Mutating a minibinder against a DUF262 domain-containing protein

The target is a DUF262 domain-containing protein from Enterobacteriaceae.

Target sequence: MTVSVAICSVADLLTGKQIKIGTCDTINSNFSIPEYQRPYIWQDRQIARLLKDIAEHQAHSSTMAYYLGSVILHADGESLNIIDGQQRLTTLALMAHLNGQFTDFSMHYSSPISQRQIVHNLAWLKQHSGEWLELIDFNLLQFSLVITRSEDQAYQFLKLKILEVYV

Starting binder sequence: SSKKEEFETFRRFFLLVRVLRRIRAFIEEKGDPEAMARLAALLENAIETSRNMKELVDATYDAIMDILYFLKGRYPINIDDFFADEEN

A model of the two together, with the target as the first chain:
Amino acid sequence: MTVSVAICSVADLLTGKQIKIGTCDTINSNFSIPEYQRPYIWQDRQIARLLKDIAEHQAHSSTMAYYLGSVILHADGESLNIIDGQQRLTTLALMAHLNGQFTDFSMHYSSPISQRQIVHNLAWLKQHSGEWLELIDFNLLQFSLVITRSEDQAYQFLKLKILEVYV
Amino acid sequence: SSKKEEFETFRRFFLLVRVLRRIRAFIEEKGDPEAMARLAALLENAIETSRNMKELVDATYDAIMDILYFLKGRYPINIDDFFADEEN
């Protein structure tokens, strides 16, 4: 299969360990942001909305996992390049950093826009730590990992994604 | 390189899937069965006429633009709002 799908907790993803995909495949969670990907631009209002959504879910189902959506990756040799999902993943990684967790996880940001936004958002998250420190449980937050390898082999999977819209 | 081209093709496709989901949700909110039938017919044609990933992406984009202009004729929408990349 040229497209792989797995459900992964944020805790497992940020640990940087091998993540199991199917019965036999594993991946490394060292992800790359290609230079042609848009920069990290989430501001305080997107972070606040994320926190509100998590809080509302936990108020109704405090032991149930909350699905954050997909992180879509393009496999390029040993590199996994993020196609989609960077904003949420980066924001969660910043929270983990401030809480001293998952210190081996890294994503490289070369854009000055991303670097300035990271500094700004770290300050915001630190100032508002009372809103998220007890709310965020990285074991109860999940992403769907979608790993694409080549367009020729992914064509059937992508037809199914379109069918899902209208069937 | 060809790897960059491959990445851009996948990125464009997943953007189009997100746009399609927004369009589907809008049509469902409006309760418009004619628009839903049109969307389904356009997407079925895109699948039937494409033979590879590039053709599927191009045909899907054309289907999206067709349905968005159809909806623009019926509802006060801004087409650009469906392509917003604010969240995932």

All structures here are predictions, and each effect on binding is computed from the modelled interface rather than measured.

Trial 1: What does F14V, in the binder's first helix, do to the starting design?

Result: Predicted binding is far stronger, and this variant becomes the current lead. Phe14 rests against the target's Ile72 and Leu158, while the smaller valine keeps Ile72 and meets Asp84 in place of Leu158. One helical turn away, the binder's Phe10 gains contacts with target residues Ile72 and Phe157. A ring at position 14 may crowd this hydrophobic patch, so that trimming it lets its neighbour settle in.

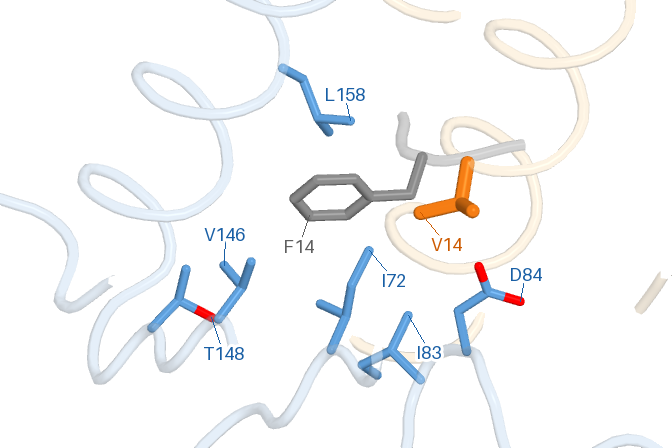
F14V, with the old side chain in gray, the new one in orange and target residues including Ile72, Asp84 and Leu158 in blue. Only one of the repeated predictions is pictured each time, with dashes for its possible hydrogen bonds; the discussion ignores those that don't recur across predictions.

Trial 2: How does the current lead respond to F7E/N88D, which adds acidic residues to the first helix and the tip of the tail?

Result: The variant is predicted to bind far worse and is dropped. Phe7 lies across the target's Tyr36, His74, Asp76, Asn81 and Ile83. Glutamate hydrogen bonds to Tyr36 and Asn81, but gives up most of that packing and puts a negative charge near Asp76. Binder residue 88 only grazes the target in either form. Because the mutations come together, the loss cannot be assigned to either.

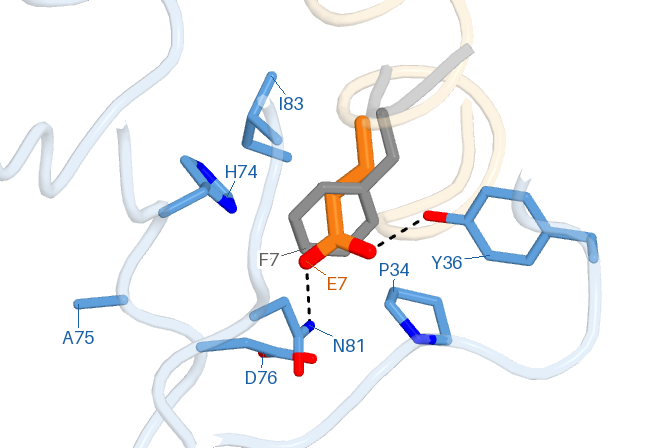
F7E among target residues including Tyr36, His74, Asp76 and Asn81.

Trial 3: What about V14F/R51E, which restores the ring at position 14 and reverses a charge in the loop between the second and third helices?

Result: This pair is expected to reduce affinity greatly, so Val14 and Arg51 stay. Phe14 contacts the target's Ile72, Phe157 and Leu158, and the binder's Phe10 loses its hold on the first two. Binder residue 51 merely brushes the target's Tyr155 with either charge. Since this mirrors the first trial, competition between the two rings is the likelier cause, though R51E may contribute.

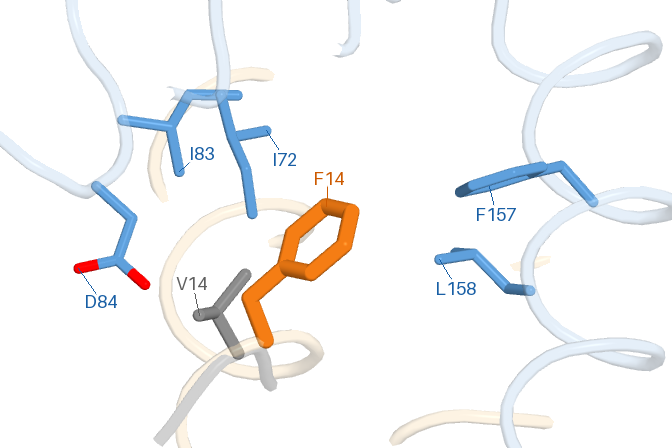
V14F beside the target's Ile72, Phe157 and Leu158.

Trial 4: Does L20A, farther along the first helix, change anything?

Result: Predicted binding is about the same, and the current lead stands. Alanine still reaches the target's Val165, as leucine does. Nearby, the binder's Val17 picks up the target's Ile162, while binder residues Leu56 and Arg24 lose their packing against Ile162 and Val165, respectively. A long side chain seems unnecessary at position 20.

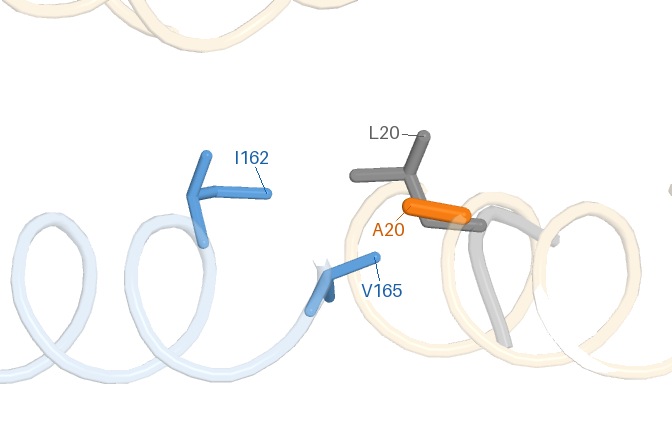
L20A next to the target's Ile162 and Val165.

Trial 5: What happens when F13G removes an entire side chain from the first helix?

Result: The design is more likely to bind, by the model, and F13G joins F14V in the current lead. Phe13 leans on the target's Leu158 and Ile162, whereas glycine scarcely reaches Leu158. Other binder residues make new contacts with that target helix: Leu20 with Ile162, Met53 with Ala154 and Leu56 with Leu158. Glycine usually costs a helix some stability, so the gain plausibly comes from clearing out a ring that holds these neighbours away.

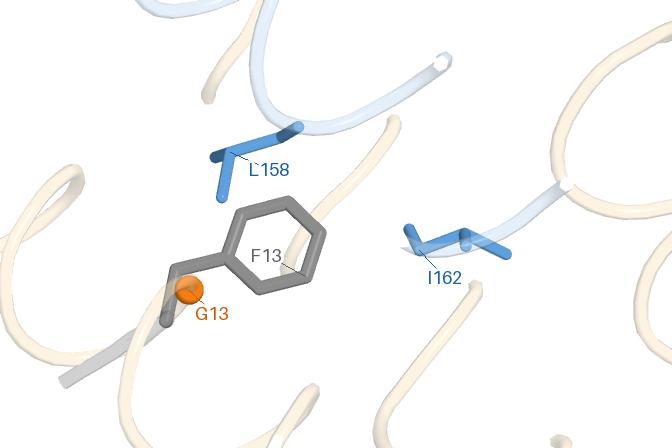
F13G facing the target's Leu158 and Ile162.

Trial 6: How does K4R/A40L fare, with larger side chains in the first and second helices?

Result: It is level with the current lead by the score, and neither mutation is kept. Arginine sits against the target's Tyr36 just as lysine does. Leu40 preserves alanine's contact with the target's Tyr166 and adds a hydrogen bond through its own backbone, but the binder's Ile47 loses touch with that tyrosine. The extra bulk appears only to redistribute contacts.

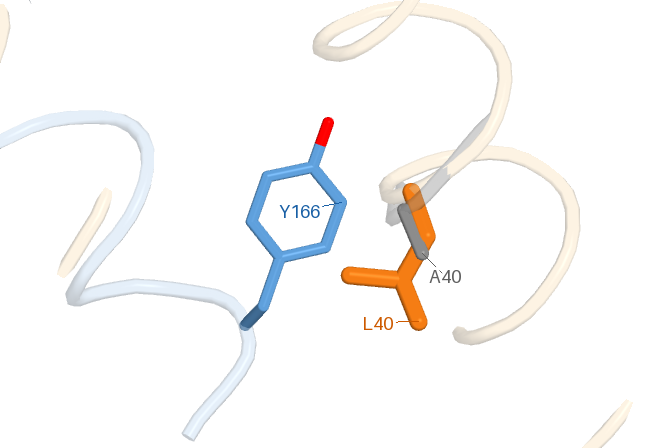
A40L alongside the target's Tyr166.

Trial 7: What does L20A do now that the binder carries Gly13?

Result: Expected affinity is essentially unchanged, so Leu20 remains. In this background leucine touches both Ile162 and Val165 of the target, and alanine retains only Val165. The binder's Ile47 meanwhile gains a contact with the target's Lys159. Either that compensates, or leucine's reach to Ile162 is worth little by itself.

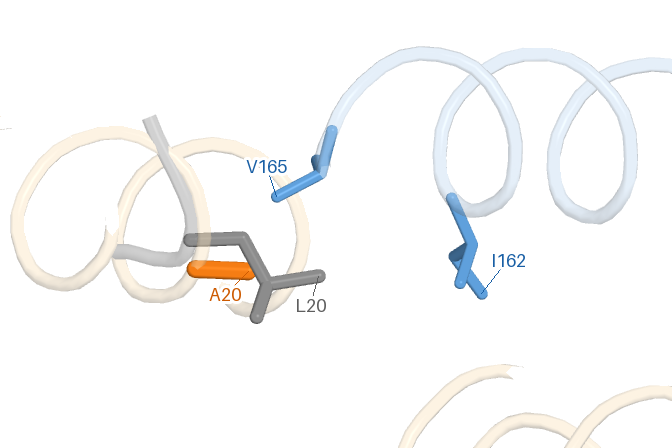
L20A with target residues Ile162 and Val165.

Trial 8: What is the effect of F7E on its own?

Result: The variant is about as likely to bind, by the model, and Phe7 is retained. The ring contacts the target's Tyr36, Asn81, Ile82 and Ile83. Glutamate again hydrogen bonds to Tyr36 and Asn81 and sits near the like charge of Asp76, but this time it stays against Ile83. The binder's Arg11 also rearranges its contacts along the same target strand. Polar contacts can apparently stand in for the ring here. The large loss in trial 2 could therefore reflect N88D, the pairing, or the earlier background with Phe13.

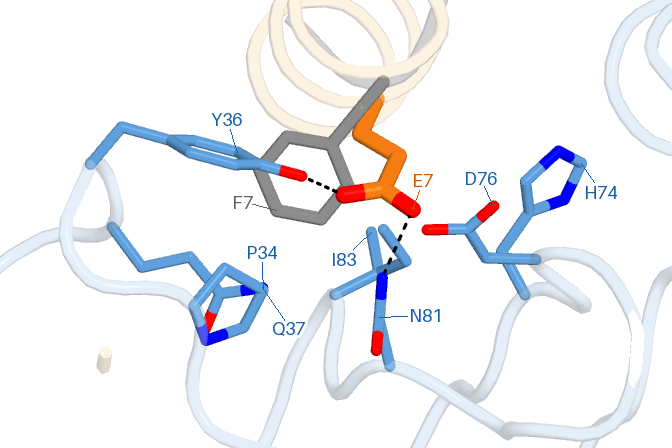
F7E surrounded by target residues including Tyr36, Asp76, Asn81 and Ile83.

Trial 9: Does it matter if E86D/E87D shortens two acidic side chains in the binder's tail?

Result: Predicted binding holds steady, and the glutamates stay. The backbone of Glu86 hydrogen bonds to the target's Trp42, while Asp86 lacks that bond and only skims the target's Arg38. Binder residue 87 makes glancing contacts either way. Both mutations preserve negative charge near a basic part of the target, which may be enough for a loosely held tail.

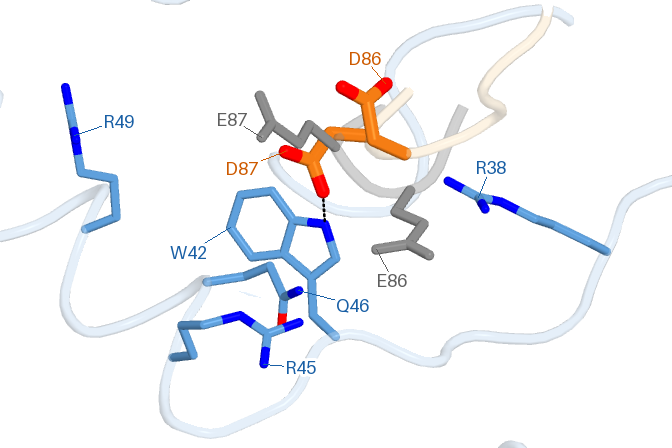
E86D/E87D near target residues including Arg38, Trp42 and Gln46.

Trial 10: What comes of L20A/E44K, which couples the alanine with a charge reversal in the second helix?

Result: The pair is expected to leave affinity much as it is and is not carried forward. Ala20 again keeps the target's Val165 and lets go of Ile162. Binder residue 44 lies against the target's Tyr166 as either glutamate or lysine, suggesting that this contact depends little on the sign of the charge.

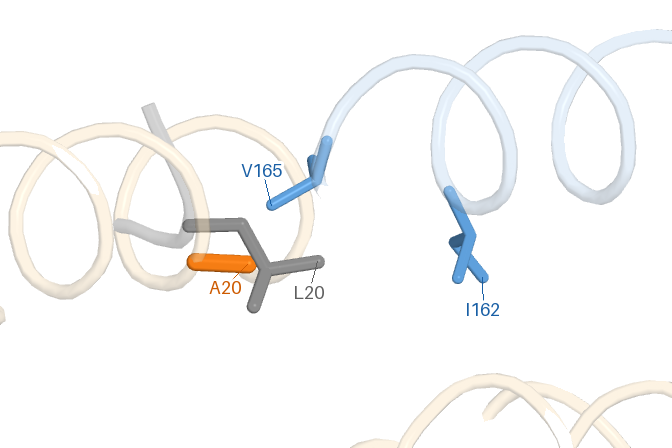
L20A opposite the target's Ile162 and Val165.

Trial 11: And what if L20F puts an aromatic ring at position 20?

Result: The design is predicted to bind about equally well, leaving the current lead in place. Phenylalanine touches the target's Val165 but not Ile162, and the binder's Glu44 and Ile47 slip away from the target's Tyr166. With alanine, leucine and phenylalanine performing alike, position 20 looks tolerant of size.

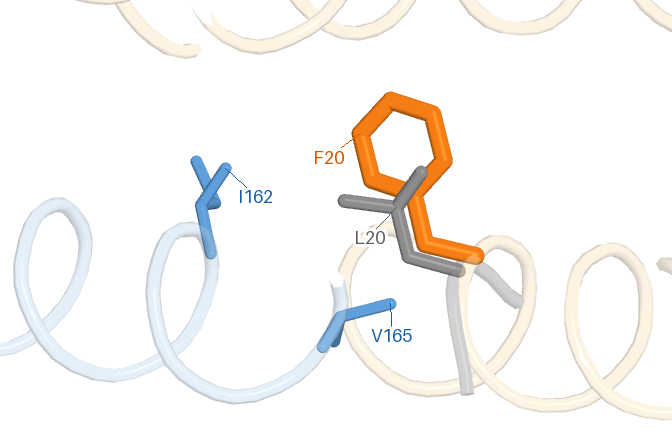
L20F by the target's Ile162 and Val165.

Trial 12: How does the first helix take R11P?

Result: Predicted binding is weaker, and the proline is discarded. Arg11 hydrogen bonds to the backbone of the target's Ile83 and lies against its Arg38, despite their shared charge. Proline touches the target's Tyr36 and Ile83 but cannot donate that bond. Toward the start of the helix, the binder's Lys3 loses the target's Ala75 and Asp76, and its Lys4 loses Tyr36. Proline tends to distort helices, which could explain why the disturbance spreads.

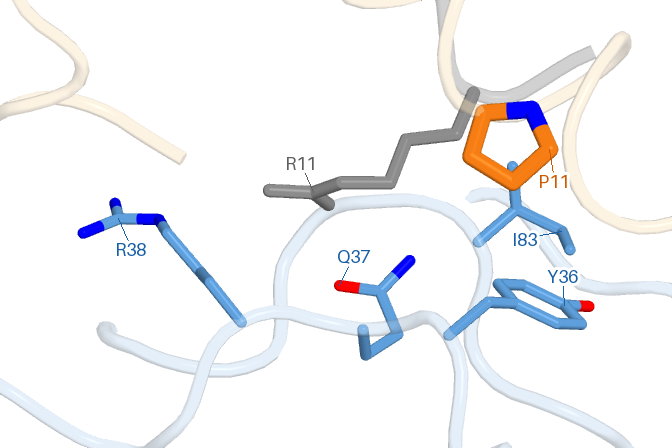
R11P with the target's Tyr36, Gln37, Arg38 and Ile83.

Trial 13: What does R11Q, a neutral polar replacement, do at the same position?

Result: By the score it roughly ties the current lead, which keeps Arg11. Glutamine preserves the hydrogen bond to the backbone of the target's Ile83, nestles against that residue and avoids the like charge of the target's Arg38. Set beside proline, this suggests that position 11 benefits from a helix-compatible hydrogen bond donor, with positive charge optional.

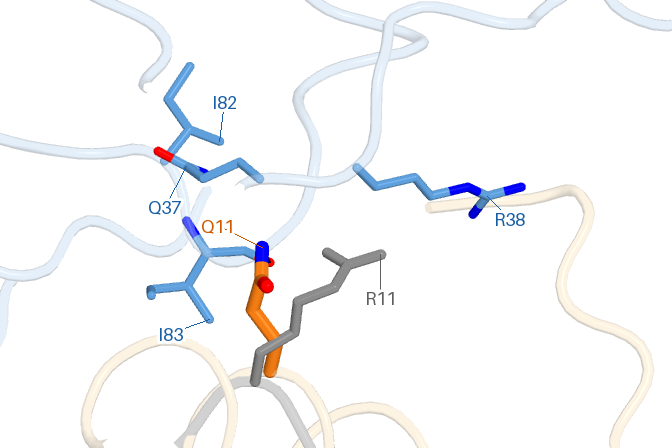
R11Q beside the target's Gln37, Arg38, Ile82 and Ile83.

Trial 14: What follows when E6F/E8L makes two acidic positions in the first helix hydrophobic?

Result: The pair is expected to enhance affinity, and both mutations enter the current lead. Glu6 hydrogen bonds to the target's His74 but sits close to its negatively charged Glu151. Phe6 removes that like-charge pairing and fits against His74, Glu151 and Ala154. Glu8 has no consistent partner, and Leu8 only brushes the target's Tyr36. Salt bridges also form from the binder's Lys3 and Arg11 to the target's Asp76 and Asp84, respectively. The contacts point toward Phe6, but neither mutation is tested alone, so the credit belongs to the pair.

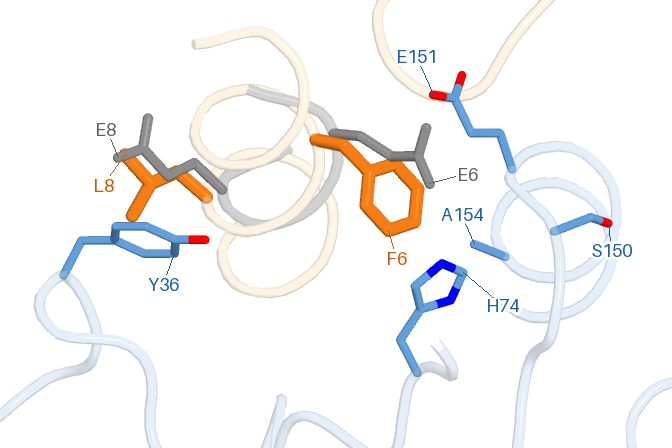
E6F/E8L with target residues including Tyr36, His74, Glu151 and Ala154.

Trial 15: How does K4L/F7Y compare, removing a charge and adding a hydroxyl early in the first helix?

Result: It is inferior by the score and is set aside. Leu4 maintains lysine's contact with the target's Tyr36. Phe7 spans the target's Pro34, Tyr36, Gln37, Ile82 and Ile83, whereas tyrosine holds only Tyr36 and Ile83. The hydroxyl may shift the ring, but glutamate is tolerated here in trial 8, so polarity alone is an unlikely explanation, and K4L may share the responsibility.

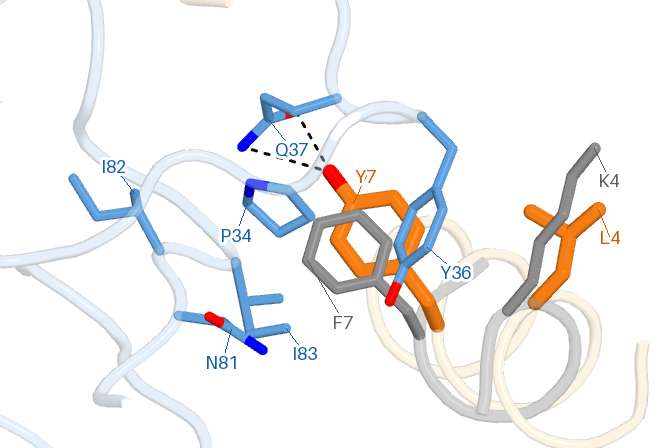
K4L/F7Y near target residues including Pro34, Tyr36, Gln37 and Ile83.

The best design overall carries E6F/E8L/F13G/F14V. It is predicted to bind far better than the starting design, and its interface is modelled with confidence.

Final binder sequence: SSKKEFFLTFRRGVLLVRVLRRIRAFIEEKGDPEAMARLAALLENAIETSRNMKELVDATYDAIMDILYFLKGRYPINIDDFFADEEN

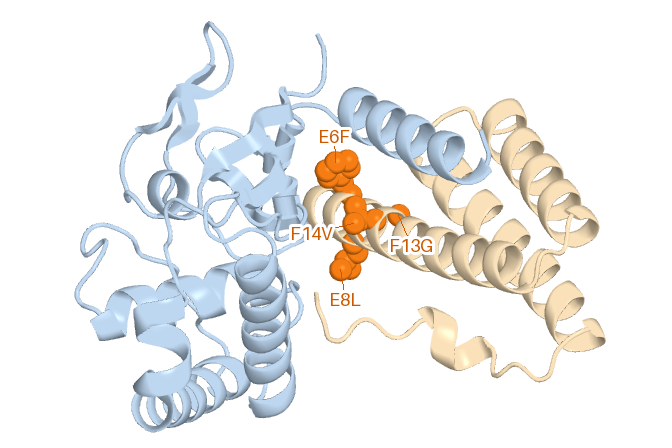
The whole final complex, with the target in pale blue, the binder in pale orange and the side chains that differ from the start as orange spheres.

What does this target want from a binder? The predictions favor a hydrophobic face with large and small residues in the proper places. At its centre, the binder's Phe10 lies among the target's Ile72, Ile83, Ala154, Phe157 and Leu158, with small neighbours, Gly13 and Val14, apparently leaving room for close packing. Binder residues Leu43, Ile47, Met53 and Leu56 cover the target's helical stretch from Ala154 to Tyr166, although no trial tests them directly.

Around that core, the predictions favor Phe6 together with Leu8, retaining Lys4 with Phe7, and arginine or glutamine at position 11 to bond with the target's Ile83 backbone. In the final model, the binder's Lys3, Arg11 and Arg18 pair with target aspartates, and its acidic tail meets target arginines. Binder positions 20, 40, 44, 86 and 87 tolerate the replacements tried. The things to avoid, by the model, are phenylalanine at position 13 or 14, proline at position 11, and the combinations F7E/N88D and K4L/F7Y.